Student: The target is an NlpC/P60 domain-containing protein from Candidatus Woykebacteria, possibly just one domain of it, and the binder is a 67-residue helical minibinder.

Target: MNRQEKTRKVVETAKKYLEVPYKRNAKFYEAPHFFNCSTFTRFVYEKIGKDLPKKAITQSMQGRKVKAKNIKIGDLVFIRGNRGYYNSQFPDGIGHVGIYVGENKIISARGRYKKVTEEKLKNYLKKEQFRVIKRFL

Starting binder: SLEAALRLVEQDTGDYSDERRQILVAAAQLTPEQRRIYEELRRRGPAPAMEYLEDLVEQRAREAAQQ

Computed backbone of the complex, before any changes:
Amino acid sequence: MNRQEKTRKVVETAKKYLEVPYKRNAKFYEAPHFFNCSTFTRFVYEKIGKDLPKKAITQSMQGRKVKAKNIKIGDLVFIRGNRGYYNSQFPDGIGHVGIYVGENKIISARGRYKKVTEEKLKNYLKKEQFRVIKRFL
Amino acid sequence: SLEAALRLVEQDTGDYSDERRQILVAAAQLTPEQRRIYEELRRRGPAPAMEYLEDLVEQRAREAAQQ
Repeated sequence: MNRQEKTRKVVETAKKYLEVPYKRNAKFYEAPHFFNCSTFTRFVYEKIGKDLPKKAITQSMQGRKVKAKNIKIGDLVFIRGNRGYYNSQFPDGIGHVGIYVGENKIISARGRYKKVTEEKLKNYLKKEQFRVIKRFL
Repeated sequence: SLEAALRLVEQDTGDYSDERRQILVAAAQLTPEQRRIYEELRRRGPAPAMEYLEDLVEQRAREAAQQ
């Protein structure tokens, strides 16, 4: 699968599983019947042969860093969420991750909405929320 | 052994080798139902199957500690 085909598969998979229930402690082996934010990204990237780490904070430490102005389809956007997990790179915390699917839209498994849902990119880029964008394609 | 398997689980290395898998399978002592679930997960991919085994090993370790 070339890069363009992988990109289409990421978007297709993310959209296919819209509305699937959110479960805070979802196990990866419970996908695709339940997701949390990080098992959702893991599941989507599994379909293109990429094995992402278990937690959002650990995922944020891999991949290539991308500036917001250079965001492309498939990029993972990491934010604080309601409650962040901390490390030396993110002392102010990361608690959520979503997938940029183009057209200023993010798809993620979202506790607030209790499901896989679509949100505006601008909500992820708010100063108090935004942490980093990482590219794995 | 359960102790050796638990040490592997605690390392959290992302290692999906057959060697790691065989150690975890032995330690998990899969029931017939658990083996059926495990085999379905294997068809999906190595990560979901391995993580199922890891959770089962942790569960057995907790049960052993309570006795």

What is the site like?

Tutor: It includes the target's helical residues F28, Y29, R42, E46 and T58, and its loop residues K27, A31 and D51 through K55. All the structures and binding effects we discuss are computed predictions, not measurements.

Student: Is the interaction likely to be reinforced by E51→H, in the binder's fourth helix?

Tutor: No, likely undermined. An acid gives way to a mostly neutral ring, but neither the start nor this candidate docks reliably, so no contact explains the loss.

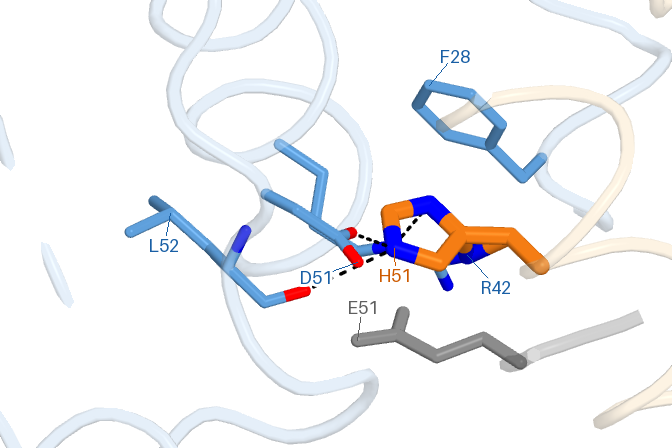
Binder edit E51→H, with the old side chain gray, the new one orange, and target F28, R42, D51 and L52 blue. In every panel, a dashed line is a polar contact in that particular model; only those that persist from model to model count as bonds in the text.

Student: Would Y16→R/L41→I/G45→S be expected to raise or lower binding?

Tutor: Lower it, most likely. Two loop positions gain a charge and a hydroxyl, and a leucine in helix 3 becomes its isomer. Without a dependable pose, their roles are unclear.

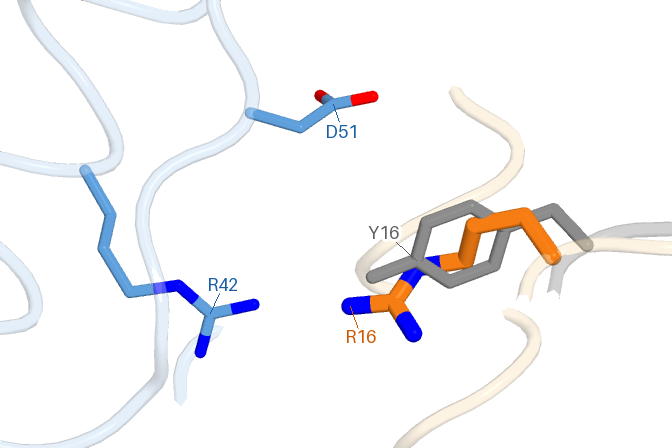
Binder edit Y16→R with target R42 and D51.

Student: What happens when the binder carries D12→E/R44→L/Y52→E?

Tutor: Binding probably deteriorates. A loop acid lengthens, helix 3 loses a positive charge, and helix 4 trades a ring for an acid. The binder is more negative, and its placement remains uncertain.

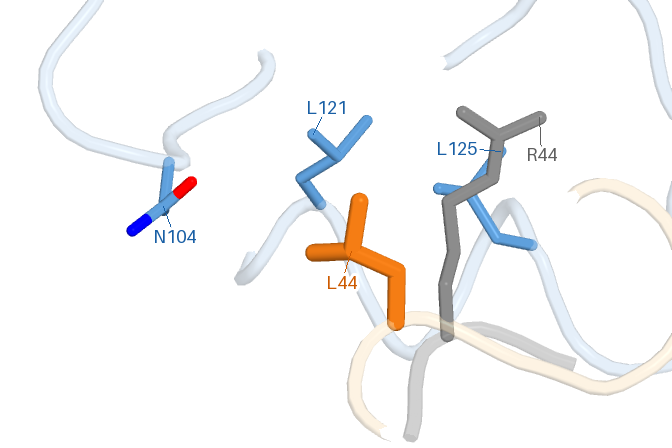
Binder edit R44→L with target N104, L121 and L125.

Student: Does D12→E/R44→Q/E51→D gain or lose affinity?

Tutor: It is predicted to lose affinity. Position 44 stays polar but loses its charge, while two acids change length. Again, there are no trustworthy contacts to interpret.

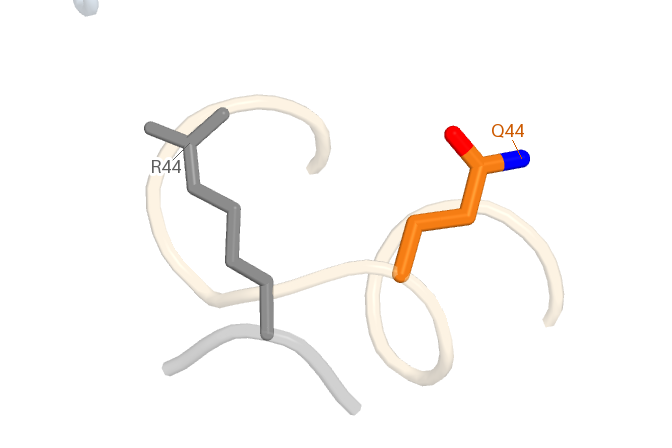
Binder edit R44→Q, with no target residue near enough to draw.

Student: Where does D55→P land relative to the running best?

Tutor: Below it, by prediction. Proline lacks the backbone hydrogen a helix needs and may distort helix 4, though no settled pose supports that inference.

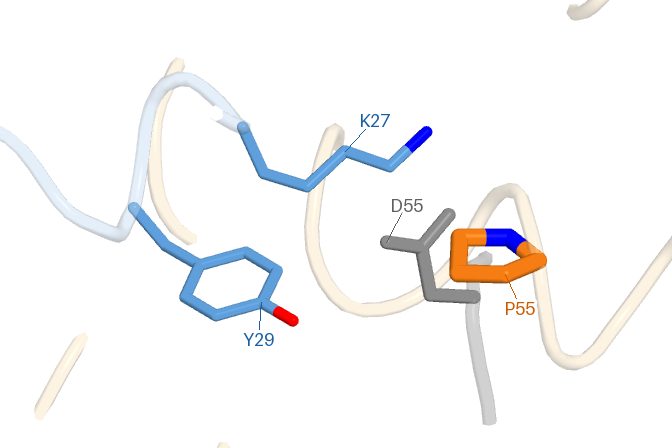
Binder edit D55→P with target K27 and Y29.

Student: Does D12→N/E51→Q/Y52→F make it bind better?

Tutor: No, it is expected to bind worse. Two acids become amides and a tyrosine loses its hydroxyl. The shapes hardly change, and the docking stays unresolved.

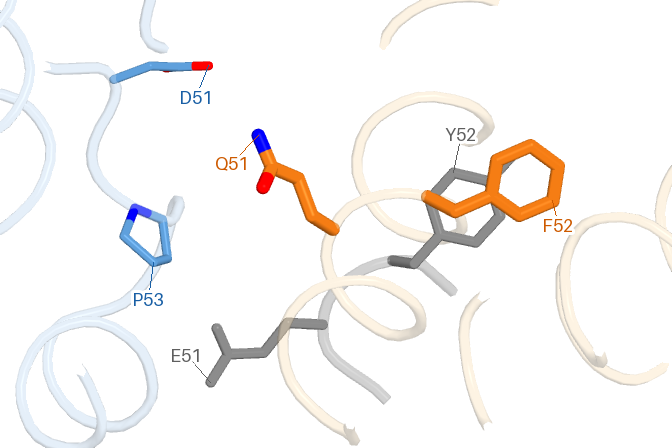
Binder edits E51→Q/Y52→F with target D51 and P53.

Student: Is E51→D alone likely to reinforce the interaction?

Tutor: No, it likely weakens it. The charge remains on a shorter side chain, so reach may matter here, but the pose is too uncertain to tell.

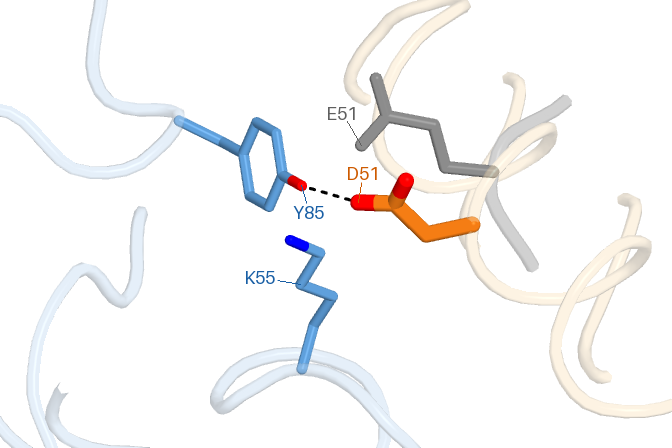
Binder edit E51→D with target K55 and Y85.

Student: Would R44→Q/E54→K/D55→S be expected to raise or lower binding?

Tutor: Lower it, most likely. Helix 3 loses an arginine, while helix 4 loses two acids and gains a lysine. No clear interface emerges to explain this, and the start remains the running best.

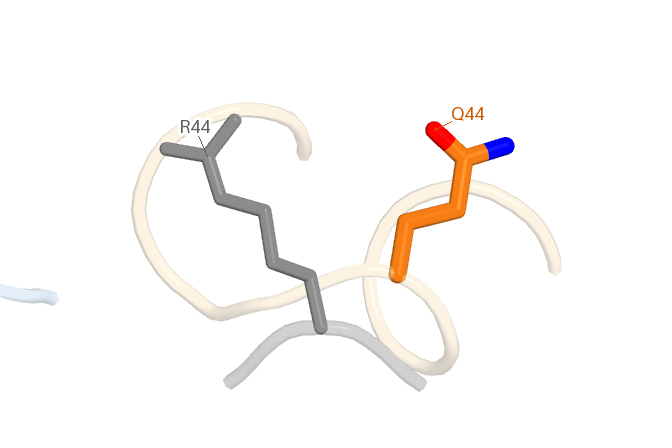
Binder edit R44→Q, with no target residue within drawing distance.

Student: What happens to binding with G14→V/Y16→R/P48→A?

Tutor: It probably improves, and this candidate becomes the running best, with all three edits carried forward. There is now a credible pose, in which A48, in helix 4, rests against target F28 and Y29. The loop residues V14 and R16 make no consistent contact.

Alanine offers those aromatic rings a small nonpolar surface and may suit the helix better than proline. That is a plausible explanation, but the three edits arrive together, so none can take sole credit.

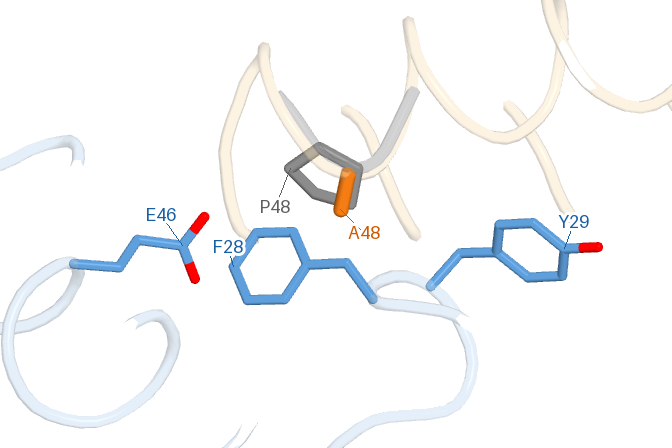
Binder edit P48→A with target F28, Y29 and E46.

Student: Does R44→W gain or lose affinity compared with this running best?

Tutor: It loses a great deal of predicted affinity. From helix 3, R44 hydrogen-bonds to the backbone of target F28 and A31, lies against target A31 and F43, and forms a salt bridge with target E46. With tryptophan, the reliable pose disappears. A rigid, neutral ring presumably cannot replace arginine's charge and its several hydrogen-bond donors.

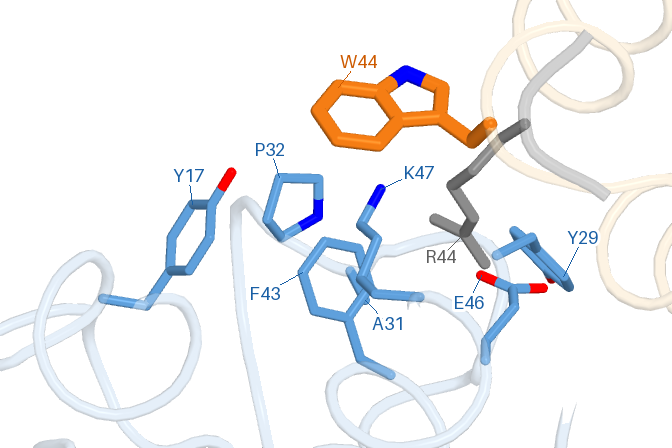
Binder edit R44→W with target residues including Y29, A31, F43 and E46.

Student: Where does E10→N land?

Tutor: About on par in the predictions, so it is not kept. Neither side chain at this helix 1 position steadily touches the target, which may be why removing the charge matters little.

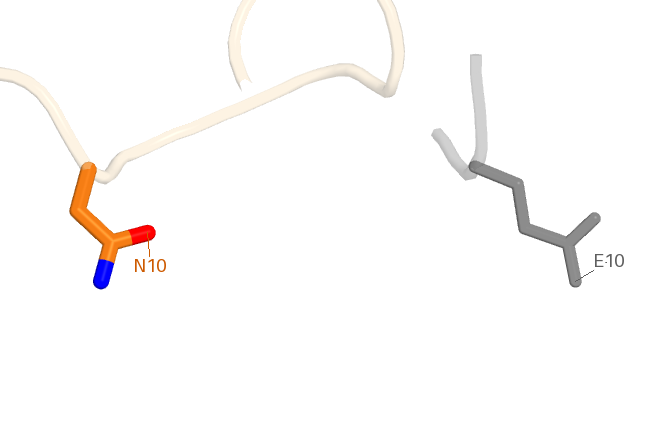
Binder edit E10→N, with no target residue close enough to show.

Student: Does L41→Y/E51→R/Y52→I make it bind better?

Tutor: No, modelled binding is far worse. In the running best, L41 and Y52 both press against target Y29, while E51 lies against target F28 and K54 and pairs with target R42. The candidate has no dependable pose.

Arginine at 51 could turn attraction to target R42 into repulsion, and the other edits could spoil the fit around target Y29. Their shares cannot be separated.

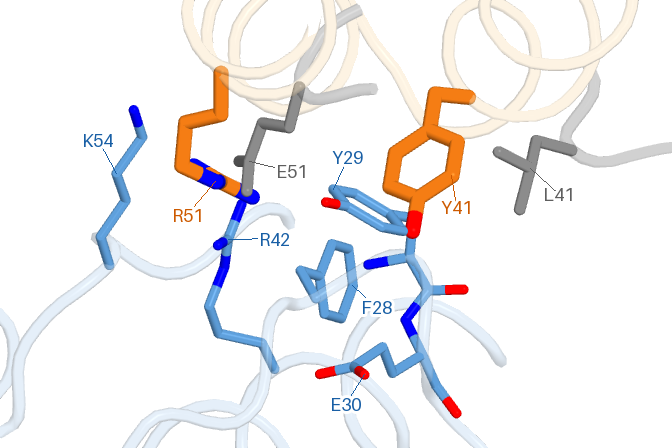
Binder edits L41→Y/E51→R with target F28, Y29, E30, R42 and K54.

Student: Is R44→N likely to reinforce the interaction?

Tutor: No, it likely undermines it severely. The pose that held arginine's backbone hydrogen bonds and its bridge to target E46 is no longer reliable. Asparagine can donate hydrogen bonds, but it is short and neutral. Taken with tryptophan, this suggests that neither polarity nor bulk replaces a long side chain with a charged tip.

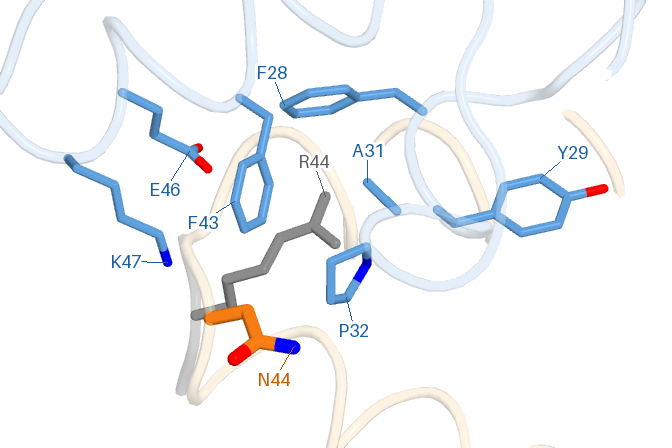
Binder edit R44→N with target residues including F28, A31, F43 and E46.

Student: Would R21→F be expected to raise or lower binding?

Tutor: Raise it, most likely, and by a lot, so it joins the running best. Neither residue at this helix 2 position has a steady target contact, and the changes appear elsewhere. Binder D12 now sits against target P53 and K54 and hydrogen-bonds to the latter's backbone. Meanwhile, binder R44 loses its packing with target A31 and F43 and its salt bridge to target E46.

Phenylalanine may alter the binder's own packing and so reposition the D12 loop, but the contacts do not establish a mechanism.

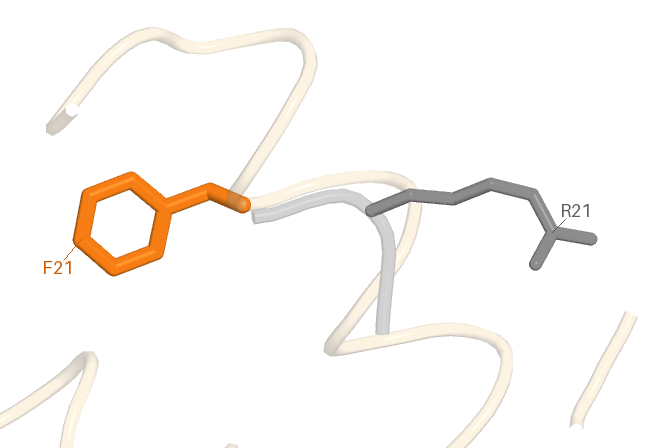
Binder edit R21→F, with no target residue near enough to draw.

Student: What happens when the binder carries A47→L?

Tutor: Binding probably deteriorates, so alanine stays. In helix 4, A47 rests on target F28. Leucine keeps that contact and also reaches target D51, and binder R16 is no longer close to the like-charged target R42.

Those changes sound helpful, but a larger, oily side chain beside an acid may crowd the interface or keep water from its charge. Extra contact need not mean a better fit.

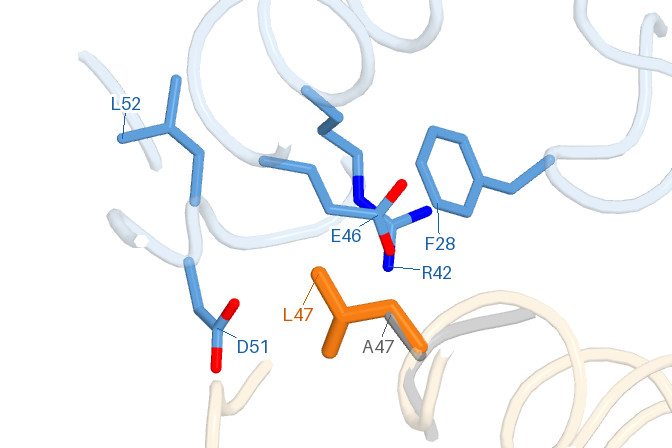
Binder edit A47→L with target F28, R42, E46, D51 and L52.

Student: Does V9→A/L41→I/G45→S gain or lose affinity?

Tutor: It gains predicted affinity, and all three edits are kept. In helix 1, A9 just grazes target K54, where valine had no steady contact. I41 lies against target Y29 as leucine did. In the loop, S45 hydrogen-bonds to target E46, whereas glycine had no regular partner. Binder R44 also gains a hydrogen bond to the backbone of target Y29.

Serine's hydroxyl may suit an acid that R44 no longer pairs with, though no candidate isolates it. L41→I/G45→S fared worse alongside Y16→R in the starting binder, so their value seems to depend on the surrounding sequence.

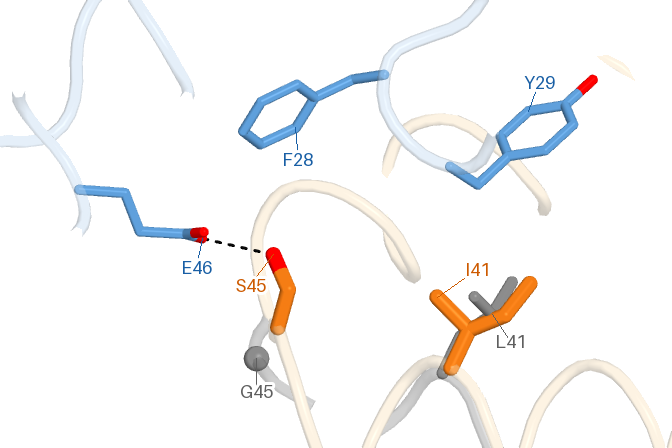
Binder edits L41→I/G45→S with target F28, Y29 and E46.

Student: Which design is best overall?

Tutor: The one carrying V9→A/G14→V/Y16→R/R21→F/L41→I/G45→S/P48→A. It is predicted to bind far better than the start, with a confidently modelled interface.

Final binder: SLEAALRLAEQDTVDRSDERFQILVAAAQLTPEQRRIYEEIRRRSPAAAMEYLEDLVEQRAREAAQQ

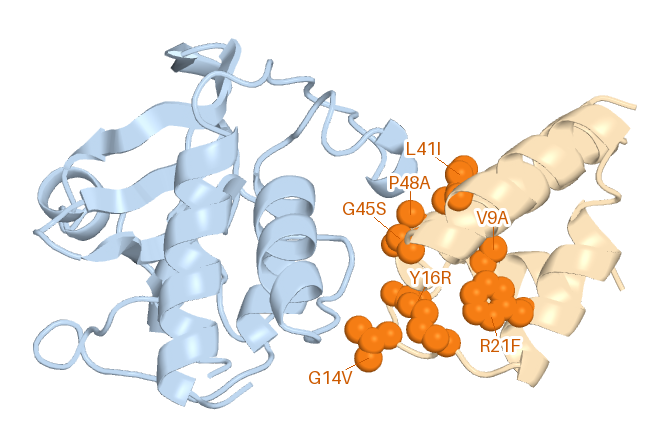
The final complex, with the target pale blue, the binder pale orange, and side chains that differ from the start as orange spheres.

Student: So what does this target want from a binder?

Tutor: The predictions favor close packing around target F28 and Y29. The binder supplies small alanines at 47 and 48, with nonpolar I41 and aromatic Y52 against the target's tyrosine.

Around that patch, they favor acids facing the target's positive charges. Binder E51 pairs with target R42, binder E54 with target K54, and binder D55 with target K27. Hydrogen-bond donors add to this, with binder R44 reaching the backbone of target Y29 and binder S45 meeting target E46.

A binder loop provides a second foothold. Its D12 hydrogen-bonds to target T58 and the backbone of target K54 and K55, while its nonpolar V14 covers target D51, L52 and P53. Its R16 pairs with target D51, despite lying near the like-charged target R42. Without any steady target contact, phenylalanine is strongly favored over arginine at binder position 21.

In the binder, the predictions argue against tryptophan or asparagine at 44, leucine at 47 and, on less direct structural evidence, replacing E51 or putting proline at 55.